The target is the transcription regulator PadR N-terminal domain-containing protein from Bacilli.

Target sequence: MIPSQMLKGLLEGAILKIIQQEETYAYEISKKLNSYGFGEISEGTIYPIILRLQSNKYIKGQQKPSPQGPKRKYYTLTNEGVEQLAQFKQNWESLSKALNKLL

Starting antibody Fv (chains numbered sequentially; residues prefixed H: or L:, target residues unprefixed): VH: QVQLQQSGPRLVRPSQTLSLTCAISGDSITGDDKSYSWIRQSPSRGLEWLGRTYLGLDQDNYYAVSVKSRITVNPDTSRNQFTLQLNSVTPEDTALYYCARDDVPTRDNPESVYWGQGTLVTVSS VL: QSALTQPASVSGSPGQSITISCTGTSSDVEDLDNVSWYQQHPDKAPKVLLYDDSQRASGVSSRFSGSKSGNTASLTISGLQAEDQADYHCSSILAGDRQVFGGGTKLTVL

The two are predicted to dock like this:
């Protein structure tokens, strides 16, 4: 289990990558994060991040009909979001390289 | 059951600091399932969002650009309350101030918003 | 001044439907995001009706519905009732995490 303080600042990039892989919505993002080993990240934690990503124009949302149940807001990356994800990957590569040299 | 009770002065002089408190009863302020906001209302400006605080994995504060240089919003978990401080006030800061709690929507639960009773603050010499 | 424009007033008769618009007013505002609608009776705090453009808040009647296209959002109230007479405010979260409100619309039920 990854400590919450280590997750700070990393979830935005992880969520951007998950959205890049397939158009999705908040509940499915939570499940995918768990499947990658980030642990159980609640919708309550994900929702504010989604609002921030959307307000910064890194993602866009669209309400879509559900076969069974209420409409759900699905998210896709914008061009700015793709660029932000690329920057995140570069920053992570630099950080992980530095840390690996030390450990 | 969740109730927000506001307190603070009704009159503040120009150049001083406006300080308002929002105390929450019926639930803890901690958790990633809610956020807290300060909003003010005046006849000339209508509703104006001032700031929002999230207490998820870490504390995140977001402030309106118009007040960002003068505002601080601090949660106090030991007293189960939030405080607003607005420095260097002018008569244009005269307004009815509200605190609000916003329960984050999930798949199963739509948004709920709880409001304090409002505090009318006059900034005047 | 306000980045969001609403009509100052609208009116309707009991049983009718009315629509209130909320439009971004700057050329820099391309699409509205995270639109919410609030109802406010005199001397009361606002009450959230809709969030995320069209989702109804807890306990809100299905008579209230919302839509959004581009930089314009709409609140529709069907089956108008006397108690719907109030001020209505839209809000949006703009780039840079800026939450803004429209100027408000006074609904009169005649």
């Amino acid at each position: 289990m990854i400590p919450s303080q280590m997750l700070k600042g990393l979830l935005e990039g992880a969520i951007l990558k998950i959205i890049q892989q397939e158009e999705t919505y908040a509940y499915e993002i939570s499940k995918k994060l768990n499947s990658y080993g980030f642990g159980e990240i609640s919708e309550g934690t994900i929702y504010p991040i989604i609002l921030r990503l959307q307000s910064n124009k890194y993602i866009k949302g669209q309400q879509k009909p559900s076969p069974q149940g209420p409409k759900r807001k699905y998210y896709t990356l914008t061009n700015e979001g793709v660029e932000q994800l690329a920057q995140f990957k570069q920053n992570w590569e630099s950080l992980s390289k530095a840390l690996n040299k030390l450990l | 059951q969740v109730q927000l009770q506001q307190s603070g002065p009704r009159l503040v002089r120009p150049s001083q600091t406006l300080s308002l408190t929002c105390a929450i009863s019926g639930d803890s302020i901690t958790g990633d399932d809610k956020s807290y906001s300060w909003i003010r209302q005046s006849p000339s400006r209508g509703l104006e969002w001032l700031g929002r605080t999230y207490l998820g994995l870490d504390q995140d504060n977001y402030y309106a650009v118009s007040v960002k240089s003068r505002i601080t919003v601090n949660p106090d978990t030991s007293r189960n309350q939030f405080t607003l401080q607005l420095n260097s006030v002018t008569p244009e800061d005269t307004a009815l101030y509200y605190c609000a709690r916003d329960d984050v929507p999930t798949r199963d639960n739509p948004e709920s918003v709880y409001w304090g009773q409002g505090t009318l603050v006059t900034v005047s010499s | 001044q306000s980045a969001l424009t609403q009509p100052a007033s609208v009116s309707g008769s009991p049983g009718q439907s009315i629509t209130i618009s909320c439009t971004g007013t700057s050329s820099d505002v391309e699409d509205l995001d995270n639109v919410s609608w609030y109802q406010q009776h005199p001397d009361k705090a606002p009450k959230v009706l809709l969030y995320d453009d069209s989702q109804r808040a807890s306990g809100v009647s299905s008579r209230f519905s919302g839509s959004k296209s581009g930089n314009t959002a709409s609140l529709t109230i069907s089956g108008l009732q006397a108690e719907d007479q109030a001020d209505y405010h839209c809000s949006s979260i703009l780039a840079g995490d800026r939450q803004v409100f429209g100027g408000g619309t006074k609904l009169t039920v005649l």

All structures and binding effects described here are computed rather than measured.

## Mutant 1: L:L94G and L:A95P

Combining L:L94G and L:A95P in CDR-L3 leaves predicted affinity about where it starts. The original leucine and alanine only graze S55. The glycine now forms a backbone hydrogen bond to that serine and the proline rests against it, while H:R107 loses its packing against R72. The gains and the loss may offset each other, and the starting design remains the running best.

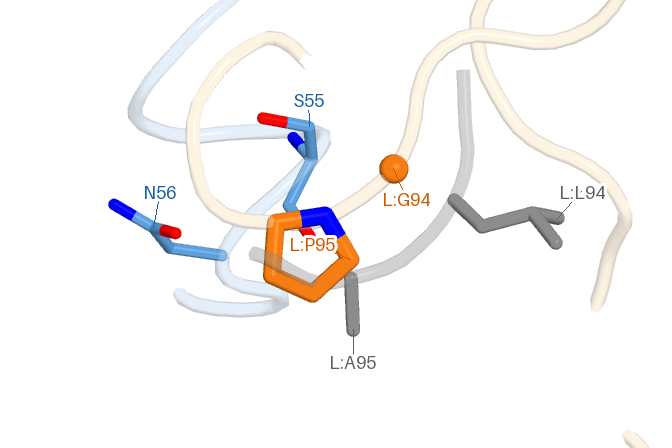
L:L94G and L:A95P beside target S55 and N56, with old side chains in gray, new ones in orange and target residues in blue. These views use one predicted model apiece and draw its polar contacts as dashes; the text counts only contacts that most of the models share.

## Mutant 2: H:T106N

H:T106N in CDR-H3 ranks far lower than the running best. The threonine lies against the helical residue E43, whereas the asparagine mutant cannot be placed reliably on the target. Threonine's branched side chain may help shape the loop, but there are no dependable new contacts to check this against.

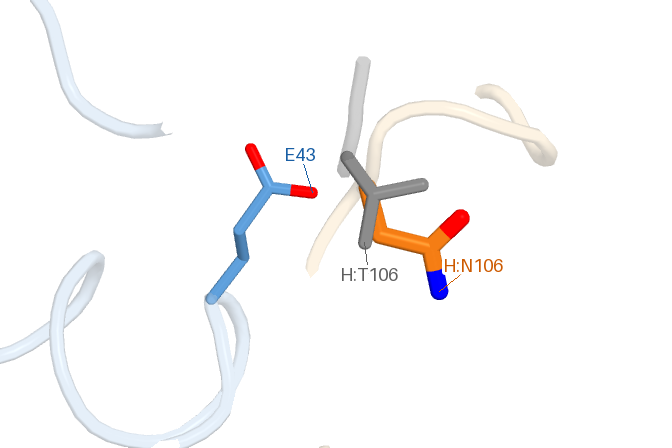
H:T106N shown with target E43.

## Mutant 3: L:D52I

L:D52I in CDR-L2 is predicted to weaken binding sharply. The aspartate hydrogen-bonds to Y47, makes a backbone hydrogen bond to Q63 and sits against K73. With isoleucine, the binding geometry is uncertain. A hydrocarbon side chain cannot accept the bond from Y47 and probably suits the nearby lysine poorly.

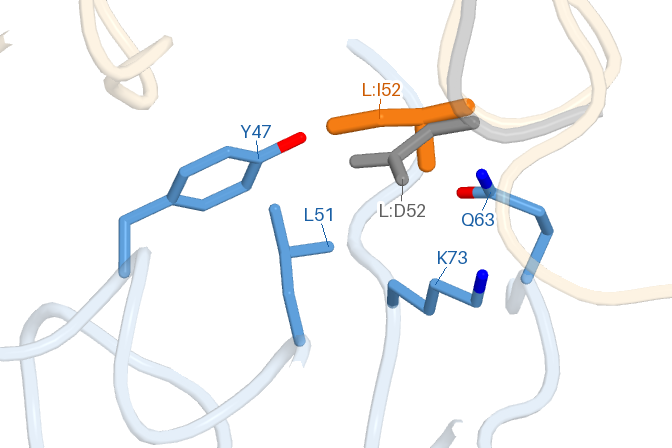
L:D52I laid onto the earlier design's pose, with target Y47, L51, Q63 and K73.

## Mutant 4: H:D60E and H:E111M

Together, H:D60E in CDR-H2 and H:E111M in CDR-H3 outperform the running best in silico. Neither original residue has a consistent target contact. The longer H:E60 just reaches K8 and R52, H:M111 settles against Y47, and H:D58 gains a hydrogen bond to Q5. An acid near basic residues and a methionine beside an aromatic ring are both plausible benefits, but their effects cannot be separated. Both mutations are carried forward.

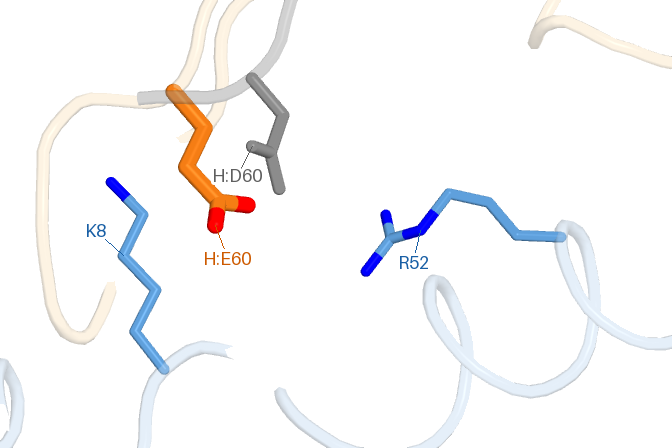
H:D60E shown with target K8 and R52.

## Mutant 5: L:A95K

With L:A95K in CDR-L3, predicted affinity rises. The alanine brushes S55 and N56, the lysine brushes only S55, and H:M111 no longer rests on Y47. These contacts do not explain the gain. L:K95 joins H:E60 and H:M111 in the running best.

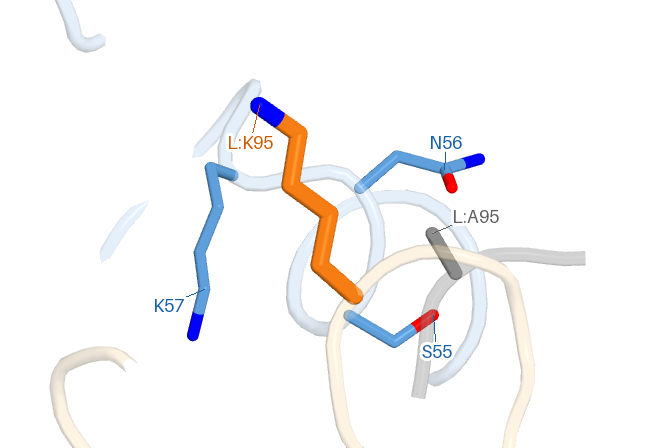
L:A95K shown with target S55, N56 and K57.

## Mutant 6: H:R107E

The charge reversal H:R107E in CDR-H3 is computed to be roughly neutral. Arginine lies along Y27 and R72 and makes a backbone hydrogen bond to E43, but its positive charge is close to that of R72. Glutamate keeps the Y27 contact and the backbone bond and forms a salt bridge with R72, while bringing its negative charge near E43. One repulsion seems to replace another, and the running best keeps arginine.

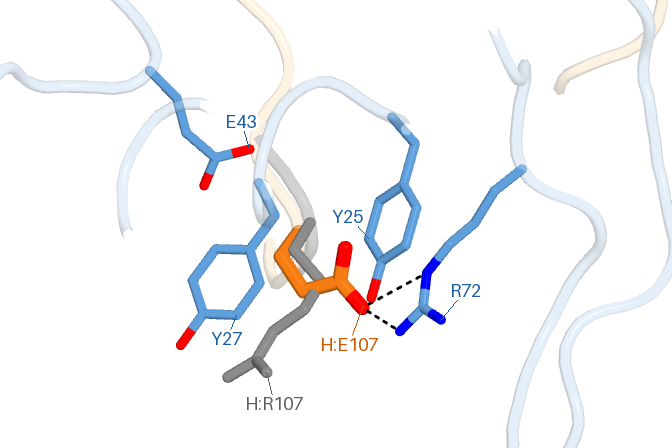
H:R107E shown with target Y25, Y27, E43 and R72.

## Mutant 7: L:K95N

L:K95N ranks lower than the running best. Lysine and asparagine each make only glancing contact with S55, so the contacts offer no explanation. Since lysine also outranks alanine, its charge or length may help indirectly. L:K95 stays.

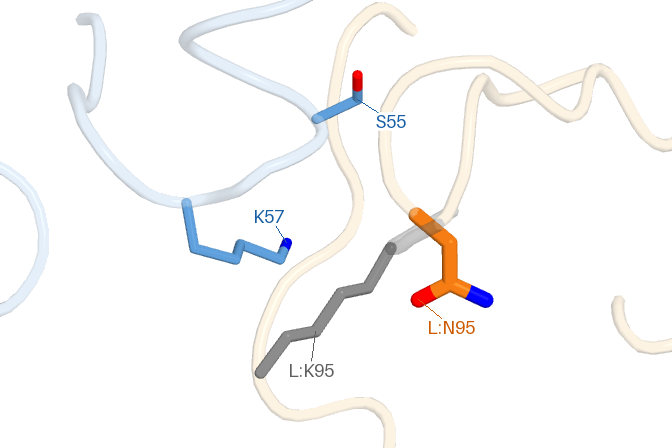
L:K95N shown with target S55 and K57.

## Mutant 8: L:N34D and L:K95S

When L:N34D in CDR-L1 is paired with L:K95S in CDR-L3, predicted affinity falls steeply. L:N34 nestles against L51 and hydrogen-bonds to its backbone and to Q54, while L:K95 only skims S55. The mutant yields no trustworthy bound arrangement. Aspartate lacks the amide donor that probably serves the L51 backbone, but replacing L:K95 is already unfavorable in mutant 7, so either mutation or both may be responsible.

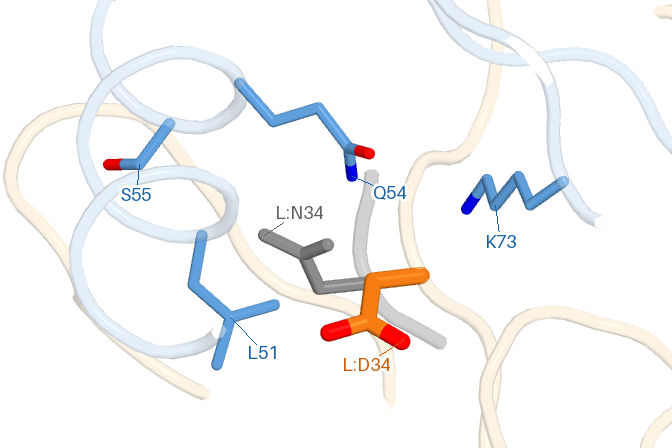
L:N34D shown with target L51, Q54, S55 and K73.

## Mutant 9: H:D32Y and L:D97Q

The combination of H:D32Y in CDR-H1 and L:D97Q in CDR-L3 is computed to be strongly unfavorable. H:D32 hydrogen-bonds to S42 and T45 and fits against G44, whereas tyrosine only grazes G44, T45 and P48. L:Q97 leans on R52, replacing the aspartate's faint contacts with R52 and S55.

Elsewhere, L:D33 gains a hydrogen bond to Q54, but those from H:D58 to Q5, L:D31 to K57 and L:N34 to L51 disappear. The bulky ring may fit poorly where a small acid engages the target's hydroxyls, though neither mutation is tested alone.

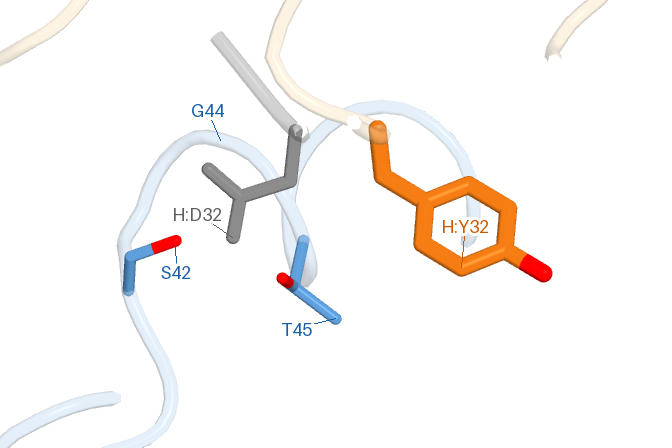
H:D32Y shown with target S42, G44 and T45.

## Mutant 10: L:I93P

L:I93P in CDR-L3 underperforms by a wide margin in silico. Isoleucine lightly contacts S55, and proline lightly contacts S55 and K57. Farther away, H:E60 gains a salt bridge with R52, and H:D58 trades its Q5 hydrogen bond for packing against K8. H:R107 loses its packing against R72, and L:D31 its backbone bond to K57. These scattered changes suggest that proline's constrained backbone alters the loop and how the Fv sits.

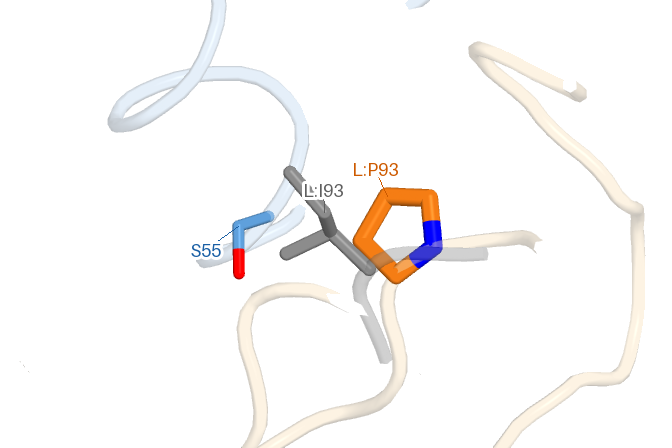
L:I93P shown with target S55.

## Mutant 11: H:D58F

H:D58F in CDR-H2 is predicted to strengthen binding. The aspartate's hydrogen bond to Q5 gives way to a phenyl ring lodged against S4, L7, K8, L11 and T45, and L:D97 also gains packing against R52. The target's leucines and the aliphatic stem of K8 offer a nonpolar surface, and covering it is probably worth more than the lost polar bond. H:F58 enters the running best.

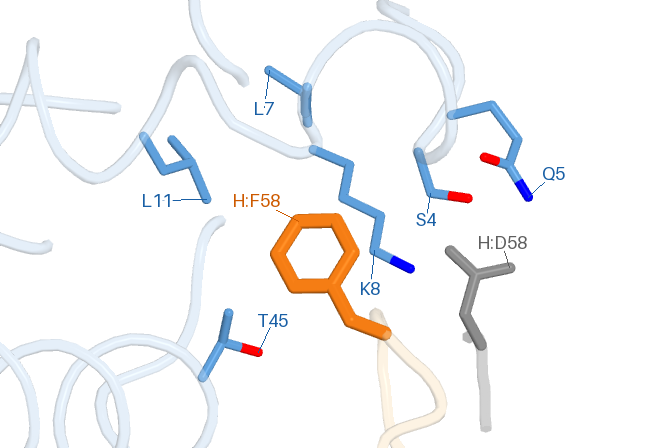
H:D58F shown with target S4, Q5, L7, K8, L11 and T45.

## Mutant 12: H:Y54I

With H:Y54I in CDR-H2, predicted affinity falls. Both side chains rest on P48, so the contact partner alone does not account for the difference. Aromatic faces often stack well against proline, and branched isoleucine may cover it less effectively. The tyrosine is retained.

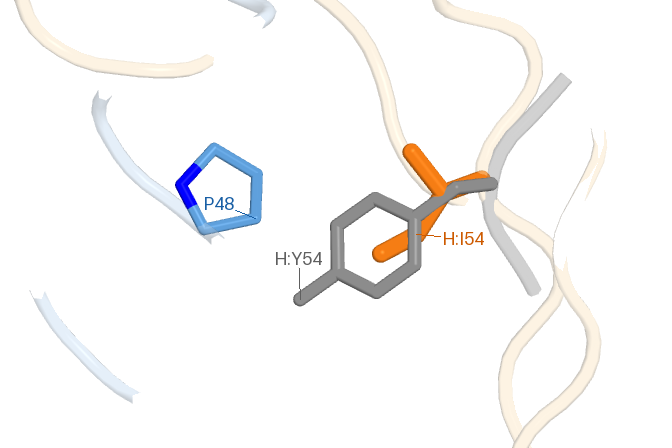
H:Y54I shown with target P48.

## Mutant 13: H:R107F

H:R107F ranks much lower. In the running best, arginine lies against Y27 and R72, hydrogen-bonds to Y27 and makes backbone hydrogen bonds to E43 and R72. The mutant adopts a different pose, in which phenylalanine contacts E43, G44 and Y47 and makes a backbone bond to Y47. A rigid ring apparently cannot substitute for a flexible, polar-tipped side chain at this charged site.

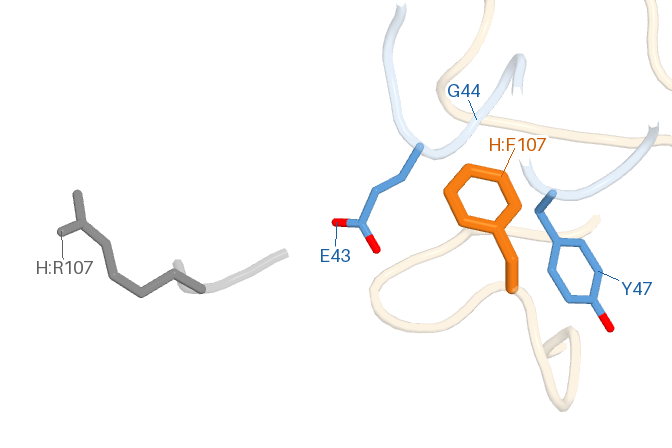
H:R107F with the old binder laid onto the new pose, beside target E43, G44 and Y47.

## Mutant 14: H:K34A and H:R107S

H:K34A in CDR-H1 together with H:R107S is predicted to weaken binding greatly. Neither H:K34 nor H:A34 consistently reaches the target. Serine keeps the backbone bond to E43 and adds another hydrogen bond to it, but gives up Y27 and R72. Meanwhile H:E60 gains a salt bridge with R52, and L:D52 loses its packing against Y47. Serine's short reach is a likely cause, although an indirect effect of H:K34A cannot be excluded.

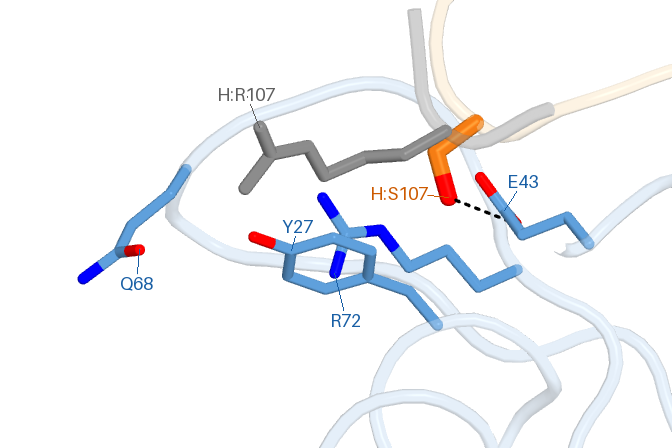
H:R107S shown with target Y27, E43, Q68 and R72.

## Mutant 15: H:L57Q

H:L57Q in CDR-H2 ranks about level with the running best. Leucine sits against S4 and T45. Glutamine preserves the T45 contact and engages S4 through backbone and side-chain hydrogen bonds. Polar bonding seems to compensate for the lost packing, and the mutation is not carried forward.

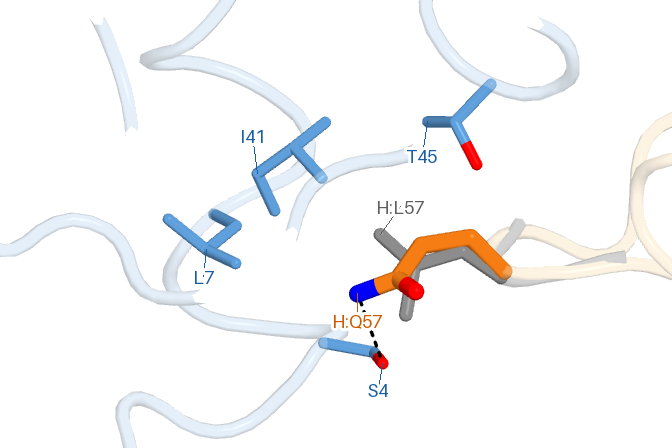
H:L57Q shown with target S4, L7, I41 and T45.

## The final design and what the predictions favor

The overall best is mutant 11, which carries H:D58F, H:D60E, H:E111M and L:A95K. It ranks far higher than the start, and its interface is predicted with confidence.

Final sequence: VH: QVQLQQSGPRLVRPSQTLSLTCAISGDSITGDDKSYSWIRQSPSRGLEWLGRTYLGLFQENYYAVSVKSRITVNPDTSRNQFTLQLNSVTPEDTALYYCARDDVPTRDNPMSVYWGQGTLVTVSS VL: QSALTQPASVSGSPGQSITISCTGTSSDVEDLDNVSWYQQHPDKAPKVLLYDDSQRASGVSSRFSGSKSGNTASLTISGLQAEDQADYHCSSILKGDRQVFGGGTKLTVL

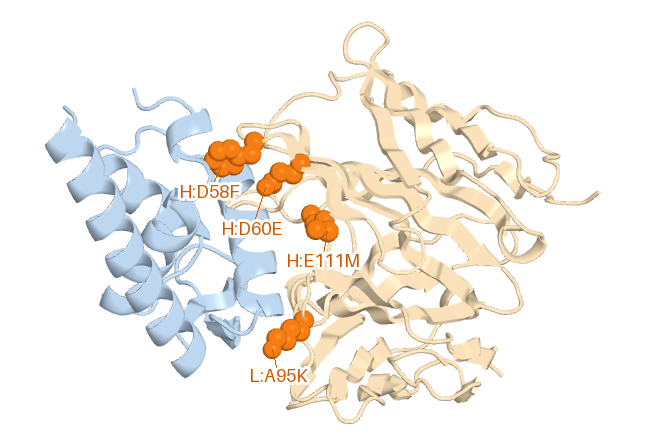
The whole final complex, with the target in pale blue, the binder in pale orange and side chains that differ from the start as orange spheres.

On the heavy chain, the predictions favor aromatic rings over the target's nonpolar surfaces: H:F58 at the patch around L7 and L11, and H:Y54 over P48. In CDR-H3 they favor H:T106 against E43 and a long, flexible, charged side chain at H:107 that reaches Y27, with arginine and glutamate ranking alike. H:57 accepts leucine or glutamine. H:V104 and H:P105 against Y47, and H:Y62 bonded to R52, also support the modelled interface but are untested.

The light chain supplies a largely polar network, with L:D52 bonded to Y47 and Q63, L:N34 bonded to L51 and Q54, and salt bridges from L:D33 to K57 and L:D53 to K73. Keeping L:N34, like keeping the small acid H:D32 beside S42, is supported by contacts and double mutants only. Lysine at L:95 and the H:E60 and H:M111 pair are favored as well, although none is a firm contact in the final model.

The predictions argue against isoleucine in the polar site at L:52, proline at L:93, asparagine at H:106 or L:95, losing the ring at H:54, and replacements at H:107 that abandon Y27 and R72.